Mutations in a nanobody modelled against Arcanobacterium RecX

The target was the regulatory protein RecX from Arcanobacterium, possibly a single domain of it: MVDYAEEADFVRGKRRKKRLSPHEINERRQARNAARTEDEWYALARDVVYRQLAMSDRSEKQLRDALARRDVPEAISEATIKKFRDSGLIDDSKYALAFVRLRAVEKSTSRRKLREELRNRGISGQLAEQALAQVTDTDEYNSAVELVRKKMRASARLEPDVARRRIYGALARRGFSSETIRKAMECAHTDAESDYL

The starting binder was a 122-residue nanobody, numbered sequentially rather than by an antibody scheme: QVQLQESGGGLVQAGGSLRLSCAASGRNAGVYILGWFRQAPGKEREFVAAVEGIDLTTYNADSVKGRFTISRDNAKNTVSLQMNSLKPEDTAVYYCAAGLPPSRRAEDYDYWGQGTQVTVSS

Here is the predicted structure of the unmutated complex.
Amino acid sequence: MVDYAEEADFVRGKRRKKRLSPHEINERRQARNAARTEDEWYALARDVVYRQLAMSDRSEKQLRDALARRDVPEAISEATIKKFRDSGLIDDSKYALAFVRLRAVEKSTSRRKLREELRNRGISGQLAEQALAQVTDTDEYNSAVELVRKKMRASARLEPDVARRRIYGALARRGFSSETIRKAMECAHTDAESDYL
Amino acid sequence: QVQLQESGGGLVQAGGSLRLSCAASGRNAGVYILGWFRQAPGKEREFVAAVEGIDLTTYNADSVKGRFTISRDNAKNTVSLQMNSLKPEDTAVYYCAAGLPPSRRAEDYDYWGQGTQVTVSS
Repeated sequence: MVDYAEEADFVRGKRRKKRLSPHEINERRQARNAARTEDEWYALARDVVYRQLAMSDRSEKQLRDALARRDVPEAISEATIKKFRDSGLIDDSKYALAFVRLRAVEKSTSRRKLREELRNRGISGQLAEQALAQVTDTDEYNSAVELVRKKMRASARLEPDVARRRIYGALARRGFSSETIRKAMECAHTDAESDYL
Repeated sequence: QVQLQESGGGLVQAGGSLRLSCAASGRNAGVYILGWFRQAPGKEREFVAAVEGIDLTTYNADSVKGRFTISRDNAKNTVSLQMNSLKPEDTAVYYCAAGLPPSRRAEDYDYWGQGTQVTVSS
């Protein structure tokens, strides 16, 4: 990565990215960090969070990770995150609700998988469960049925037993329960037989 | 993504006051720096004032310092410009703008309102 604060070694419009070794890149980064004043660190931290939020919704964990990637000291990161949280611009409850709602439109995953994805974004417990309540058992079942139908079409030329095992595996990897998969496969099979008749 | 709507312009005598308002809407509108620029006929657009969303820090052009006050209501996502002691040279179209990061340069603002006319008569 080319650091925008990097010195004026961009000579006459030429790029010089491969002139520095990993060691030299790290040394320049450390020197730049050491030269920063507290006020400059606060300005950088604020700019990082602003840019992240302008691009898309972010969880607090995602913003903390972005600050860490820029080597922002922990105390400054905490103060910055607190300001954005107090202002309402960081709100994991709103983030989780929006995240799950968007994924429900996609209709290709289970609540179990969504819970894992929320956890990876630093959202678990009551916040996660409140967001996941937007996905009912019926919604999850319908998503499984639609996925089975799609996989059946993709597996139409396979031996029935082979196709069935592949479809089961695909849904299991997306976190659907054995019961849900079985019911979804029964539903899709019945529909396919009706089309023949 | 951010939509801006100005109001409050009009005609006023020199020495008078006006209050401009701008409503910001759209996803994450609250994260943006909101500000005012103005453009008189035949002149370039000039910075007037801006305010941050996170801590309400304000910035003012020297030409309006002490006469204009910018304020922001994060609950309503609105920004206001209280203009006092108006002079004929304040006559311009006033534009609401949104951008990142804080800047006095018009090029750094991504979203613009349609503008509201302020006319200060002698």

The site was a mostly helical surface of RecX, where Tyr50, Leu53, Ala54, Phe84 and Leu89 offered nonpolar contact alongside the charged Arg46, Arg51 and Lys83. All structures and effects on binding reported here were computed, not measured.

In the starting model, binder Val31 and Ile33 (CDR1), Ile54 (CDR2) and Leu100 (CDR3) surrounded target Tyr50. Binder Glu52 hydrogen-bonded to that tyrosine and formed a salt bridge with target Arg46, while binder Asp55 paired with target Lys83. Binder Asn28 hydrogen-bonded to the backbone of target Leu53. Every mutation below was made in the binder and compared with the working design, the best found up to that point.

In trial 1, grafting p.Tyr32Glu, p.Ile54Leu and p.Pro101Leu onto the starting design loosened its predicted grip. Ile54 had packed against target Arg46, Tyr50 and Phe84, whereas Tyr32 and Pro101 had only grazed target Ala54 and Asp47, respectively. Leucine branches differently from isoleucine and may have fitted less well, but the variant had no reliable pose and the three effects could not be separated.

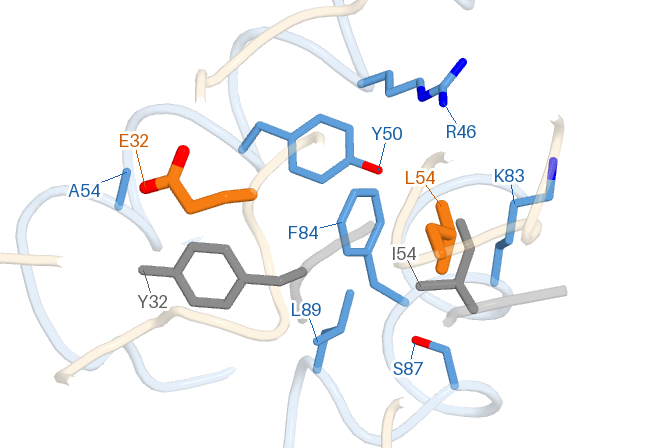
Mutations p.Ile54Leu and p.Tyr32Glu near target Arg46, Tyr50, Ala54 and Phe84, with old side chains in gray, new ones in orange and target residues in blue. Each close-up shows one of several predicted models, with close polar atoms joined by dashes; only those that persist from model to model count as bonds in the text.

Following p.Asn28Glu, p.Pro101Glu and p.Pro102Thr in trial 2, the binder was predicted to bind more weakly. Its placement became uncertain. Unlike Asn28, glutamate could not donate a side-chain hydrogen bond to the backbone of target Leu53, and Glu101 may have brought a like charge near target Asp47. Pro102 had made no steady contact, although losing two prolines could have loosened CDR3.

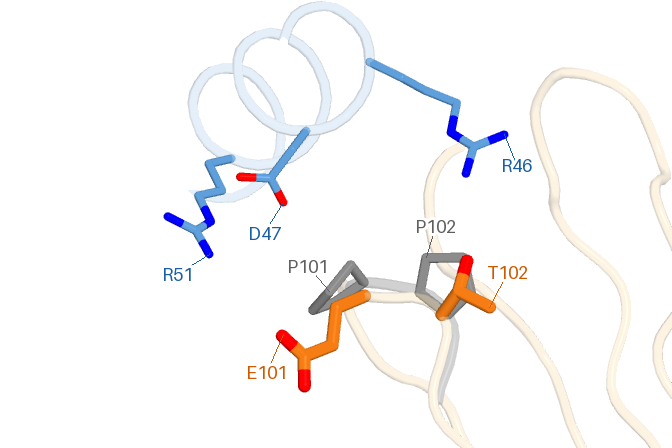
Mutations p.Pro101Glu and p.Pro102Thr, laid onto the earlier design's pose, with target Arg46, Asp47 and Arg51.

Trial 3 modified the binder through p.Ile33Val, p.Ile54Gly and p.Leu100Ile, and its predicted affinity fell. All three original residues had packed against target Tyr50. Shortening one, removing the side chain of another and reshaping the third probably left the ring less well enclosed, though no dependable pose emerged to confirm this.

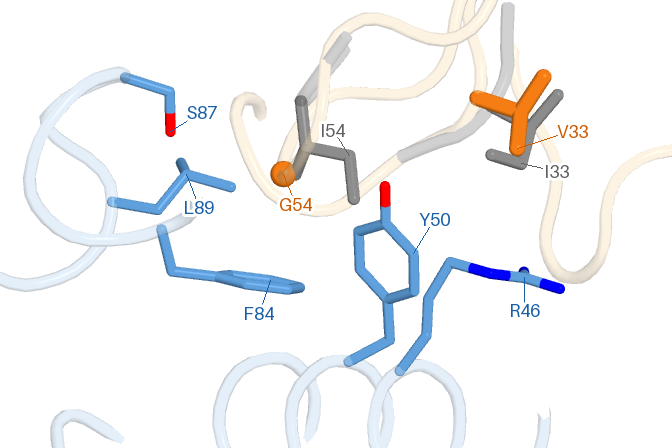
Mutations p.Ile54Gly and p.Ile33Val with target Arg46, Tyr50 and Phe84.

When p.Leu56Arg and p.Pro101Ser were modelled in trial 4, the complex was stabilized. Neither residue at CDR2 position 56 held a steady contact, and Ser101 brushed target Asp47 just as proline had. Elsewhere, binder Leu100 moved from target Tyr50 to Arg51, binder Val31 lost target Leu89, and binder Glu52 lost its hydrogen bond to target Tyr50. These contacts did not explain the gain. Both mutations entered the working design.

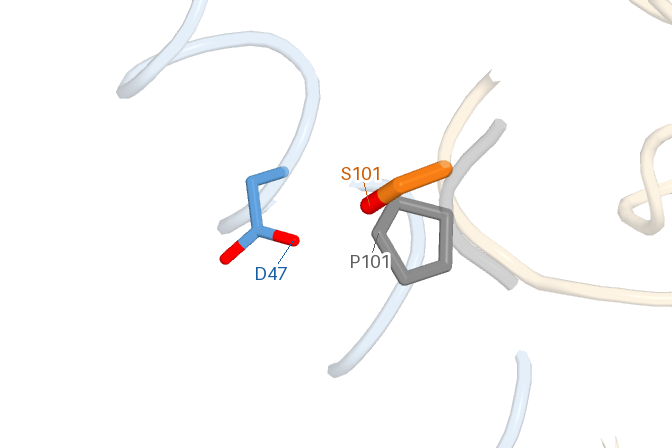
Mutation p.Pro101Ser with target Asp47.

In trial 5, adding p.Ile54Val alone to the working design weakened its predicted hold on RecX. Valine is one carbon shorter than isoleucine, which had contacted target Arg46, Tyr50 and Phe84. The variant could not be placed with confidence, suggesting that the smaller side chain was insufficient with its neighbours as they then stood.

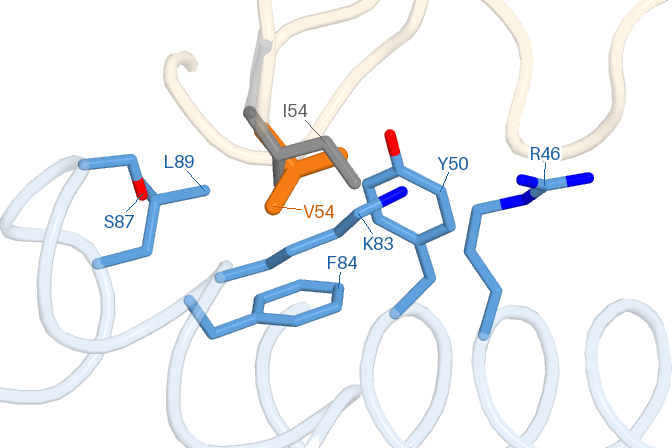
Mutation p.Ile54Val with target Arg46, Tyr50, Lys83 and Phe84.

After p.Asp55Gly and p.Gly99Ser in trial 6, the binder was expected to bind much more weakly. Asp55 had by then been only in marginal contact with target Lys83, and Gly99 in CDR3 had no steady partner, so direct contacts hardly accounted for the size of the loss. Removing one glycine and introducing another may have altered both loops. No reliable pose was obtained.

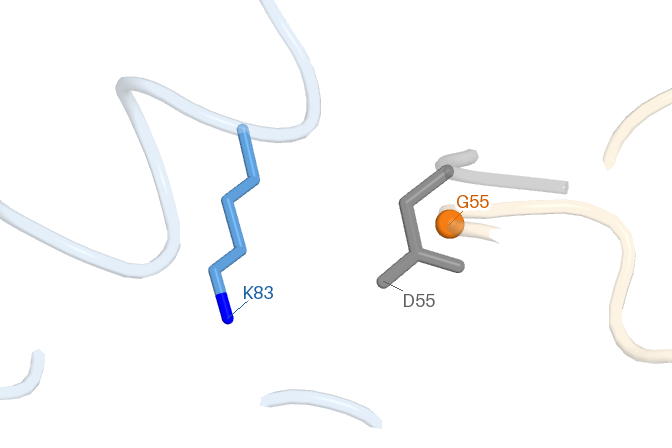
Mutation p.Asp55Gly with target Lys83.

Trial 7 introduced p.Gly30Met, p.Asp55Tyr and p.Ser101Pro, and predicted affinity dropped. Yet Tyr55 packed against target Arg46, Lys83 and Phe84, and both Met30 in CDR1 and its neighbour Val31 gained packing with target Leu89. Pro101 lightly touched target Arg51, where serine had touched Asp47. The binder also shifted on the target, so the added contacts may have come at the expense of overall fit.

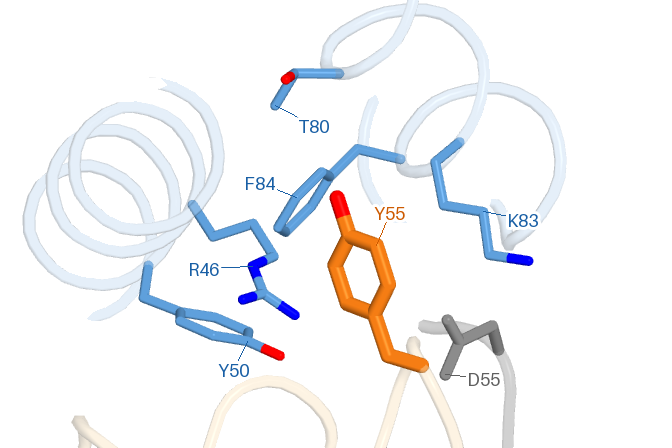
Mutation p.Asp55Tyr with target Arg46, Tyr50, Lys83 and Phe84.

Modelling p.Ile54Val, p.Asp55Tyr and p.Asp110Gln together in trial 8 stabilized the complex. Val54 kept target Tyr50 and Phe84 and exchanged Arg46 for Lys83. Tyr55 lay against target Arg46, Lys83 and Phe84, a setting that suits a ring able to pack on the long stems of basic side chains. Binder Asn28 gained a hydrogen bond to target Asp57, while CDR3 position 110 had no steady contact before or after. Val54 and Tyr55 had each appeared in a weaker variant, so the smaller residue may have made room for the larger, although a contribution from Gln110 could not be excluded. All three were carried forward.

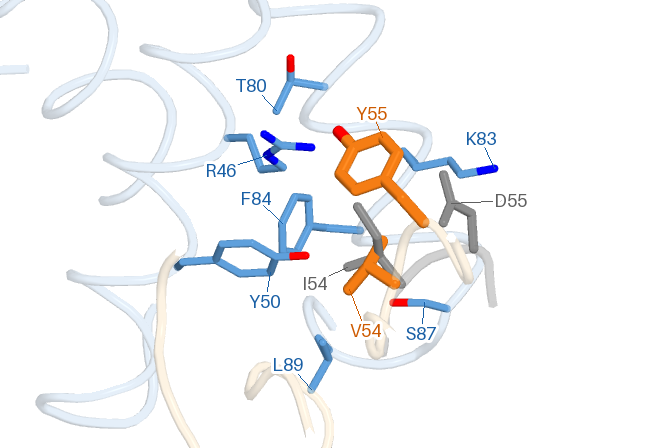
Mutations p.Ile54Val and p.Asp55Tyr with target Arg46, Tyr50, Lys83 and Phe84.

In trial 9, grafting p.Val31Ile, p.Tyr55Trp and p.Ser101Ile onto the working design greatly loosened its predicted grip. Val31 had rested on target Tyr50 and Leu53, Tyr55 on Arg46, Lys83 and Phe84, and Ser101 at the edge of Asp47 and Arg51. Each replacement was larger, making crowding plausible, but there was no trustworthy pose in which to locate a clash.

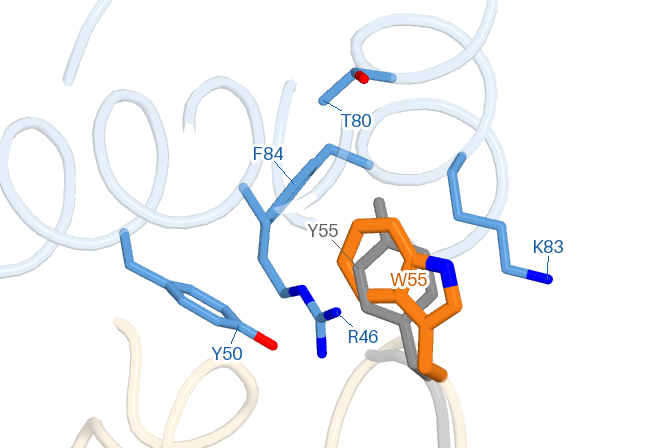
Mutation p.Tyr55Trp with target Arg46, Lys83 and Phe84.

Following p.Tyr55Asp and p.Pro102Gly in trial 10, computed binding was far weaker. The pose was again unresolved. Aspartate could not reproduce the ring's packing on target Arg46, Lys83 and Phe84, and it restored the Val54 and Asp55 combination that had fared poorly in trial 5. Pro102 had only skimmed target Arg46, but glycine may also have made CDR3 too flexible.

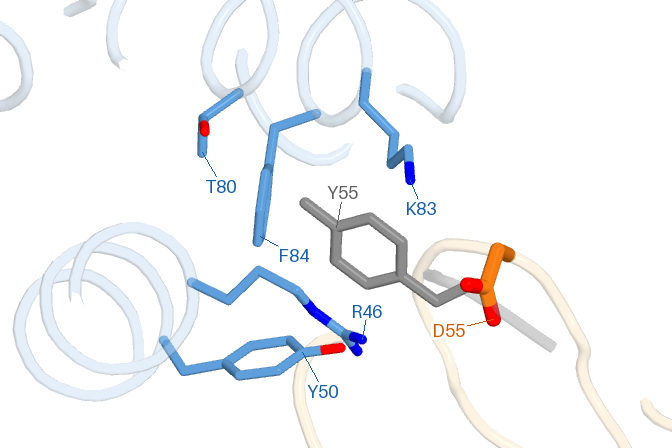
Mutation p.Tyr55Asp with target Arg46, Lys83 and Phe84.

In trial 11 the binder was modified through p.Tyr32Gly alone, and its predicted affinity rose. Tyr32 had grazed target Ala54, and Gly32 grazed Tyr50 instead. Binder Arg27 gained hydrogen bonds to the backbone of target Leu53 and Ala54, and binder Glu52 recovered its bond to target Tyr50. Binder Asn28 lost target Asp57, and binder Tyr55 lost target Phe84. Glycine's small size and backbone freedom may have let CDR1 settle differently, something the glutamate in trial 1 would not have offered equally. The mutation was retained.

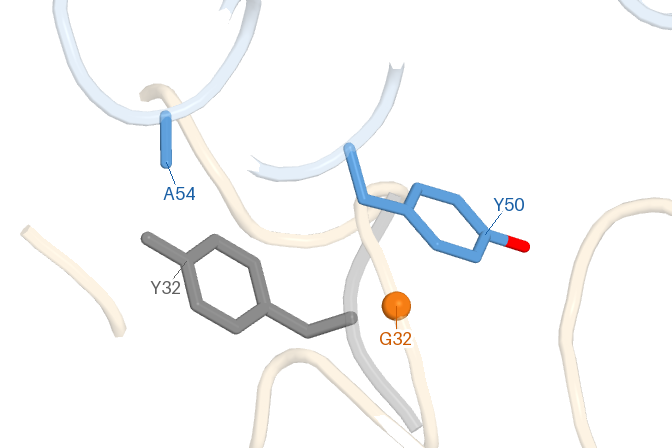
Mutation p.Tyr32Gly with target Tyr50 and Ala54.

When p.Gly30Met, p.Leu100Met and p.Ser101Pro were modelled in trial 12, the complex was strongly destabilized. In the working design, Gly30 sat at the fringe of target Leu89, Leu100 packed on target Ala54, and Ser101 hydrogen-bonded to target Asp47. Proline could not supply that bond, but without a reliable pose the loss could not be assigned to one mutation.

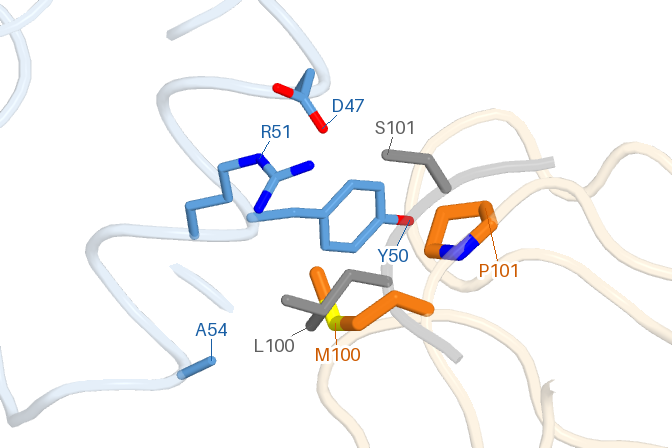
Mutations p.Leu100Met and p.Ser101Pro with target Asp47, Tyr50, Arg51 and Ala54.

In trial 13, placing p.Gly30Met alone in the working design sharply weakened its predicted grip. The binder could not be positioned with confidence. Because Gly30 had made only slight contact with target Leu89, the cause may have been the shape of this version of CDR1 rather than lost packing. This mutation could by itself have accounted for the result of trial 12.

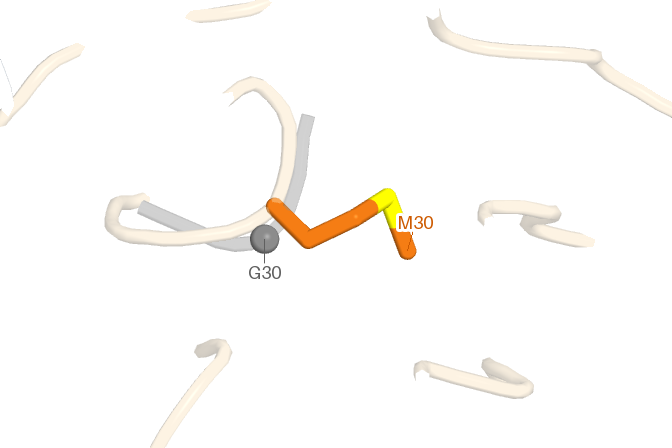
Mutation p.Gly30Met, with no target residue close enough to be drawn.

Following p.Ala29Pro, p.Gly30Met and p.Ser101Lys in trial 14, the binder was predicted to bind more strongly. Position 29 still had no steady contact, Met30 only brushed target Leu89, and Lys101 gave up serine's bond to target Asp47 without finding a stable partner. The gains lay elsewhere: binder Asn28 rejoined target Asp57, the backbone of binder Gly53 bonded to target Tyr50, and binder Val54 packed on target Arg46. Binder Arg27 lost its bonds to target Leu53 and Ala54, and Val54 lost contact with target Ser87. Pro29 may have reshaped CDR1 to accommodate methionine, but its effect was not separated from that of Lys101. All three joined the working design.

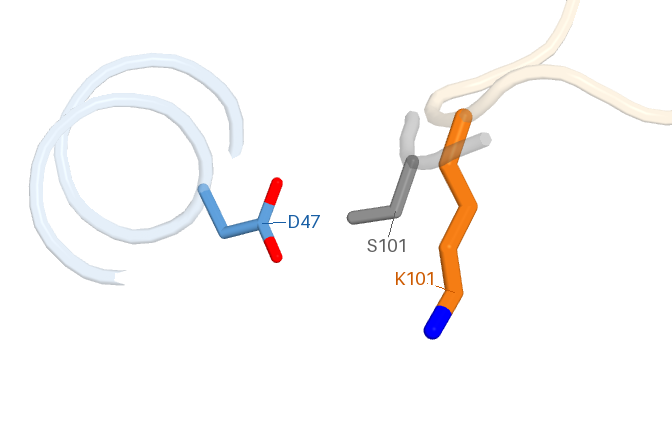
Mutation p.Ser101Lys with target Asp47.

Trial 15 modified the binder through p.Asn28Leu, p.Gly53Ser and p.Val54Trp, and predicted affinity fell steeply. Leucine could not maintain the side-chain hydrogen bonding that Asn28 had offered target Leu53 and Asp57. Gly53 and Val54 had both bonded to target Tyr50 through their backbones, with Val54 also packed among target Arg46, Tyr50, Lys83 and Phe84. Added bulk probably disturbed this close approach, though no credible pose showed it.

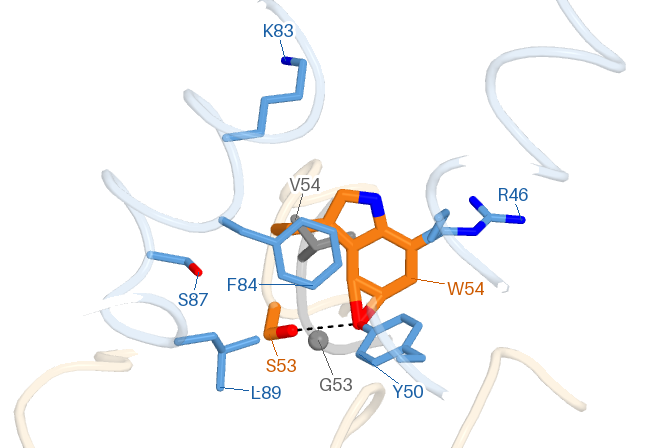
Mutations p.Val54Trp and p.Gly53Ser with target Arg46, Tyr50, Lys83 and Phe84.

The best design overall came from trial 14. Relative to the start it carried p.Ala29Pro, p.Gly30Met, p.Tyr32Gly, p.Ile54Val, p.Asp55Tyr, p.Leu56Arg, p.Pro101Lys and p.Asp110Gln. Its predicted binding was far better than that of the starting nanobody, although confidence in the interface was only moderate.

Its sequence was: QVQLQESGGGLVQAGGSLRLSCAASGRNPMVGILGWFRQAPGKEREFVAAVEGVYRTTYNADSVKGRFTISRDNAKNTVSLQMNSLKPEDTAVYYCAAGLKPSRRAEDYQYWGQGTQVTVSS

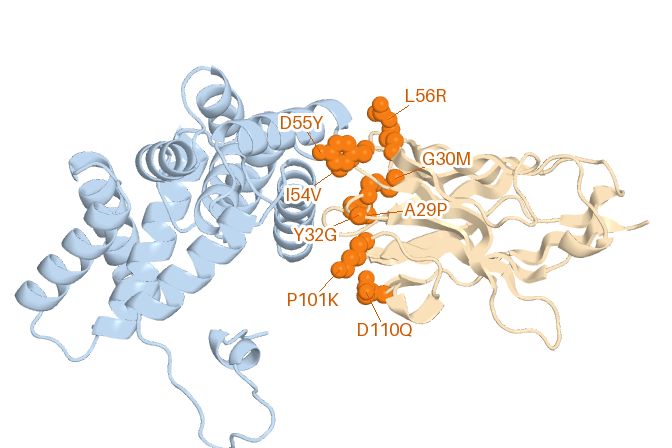
The final complex, with the target in pale blue, the binder in pale orange and side chains that differ from the start as orange spheres.

The predictions favored a binder that enclosed target Tyr50, using compact nonpolar side chains at binder positions 31 and 54 and hydrogen bonds from Glu52 and the backbone of Gly53 and Val54. They favored tyrosine at binder position 55, against target Arg46 and Lys83, when accompanied by Val54, and glycine over tyrosine at position 32. Polar binder residues held the edges, with Asn28 bonding to target Leu53 and Asp57, Arg27 to the backbone of target Met55, and framework Asn74 to the backbone of target Ser87. Binder Leu100 supplied nonpolar packing on target Ala54.

The predictions disfavored variants with tryptophan at binder position 54 or 55, glycine at either position, or a replacement for Asn28, although each of these was tested only alongside other mutations. Val54 and Met30 each lowered predicted affinity alone yet appeared in improved combinations, so the models favored choosing such residues together with the rest of the loops rather than one at a time.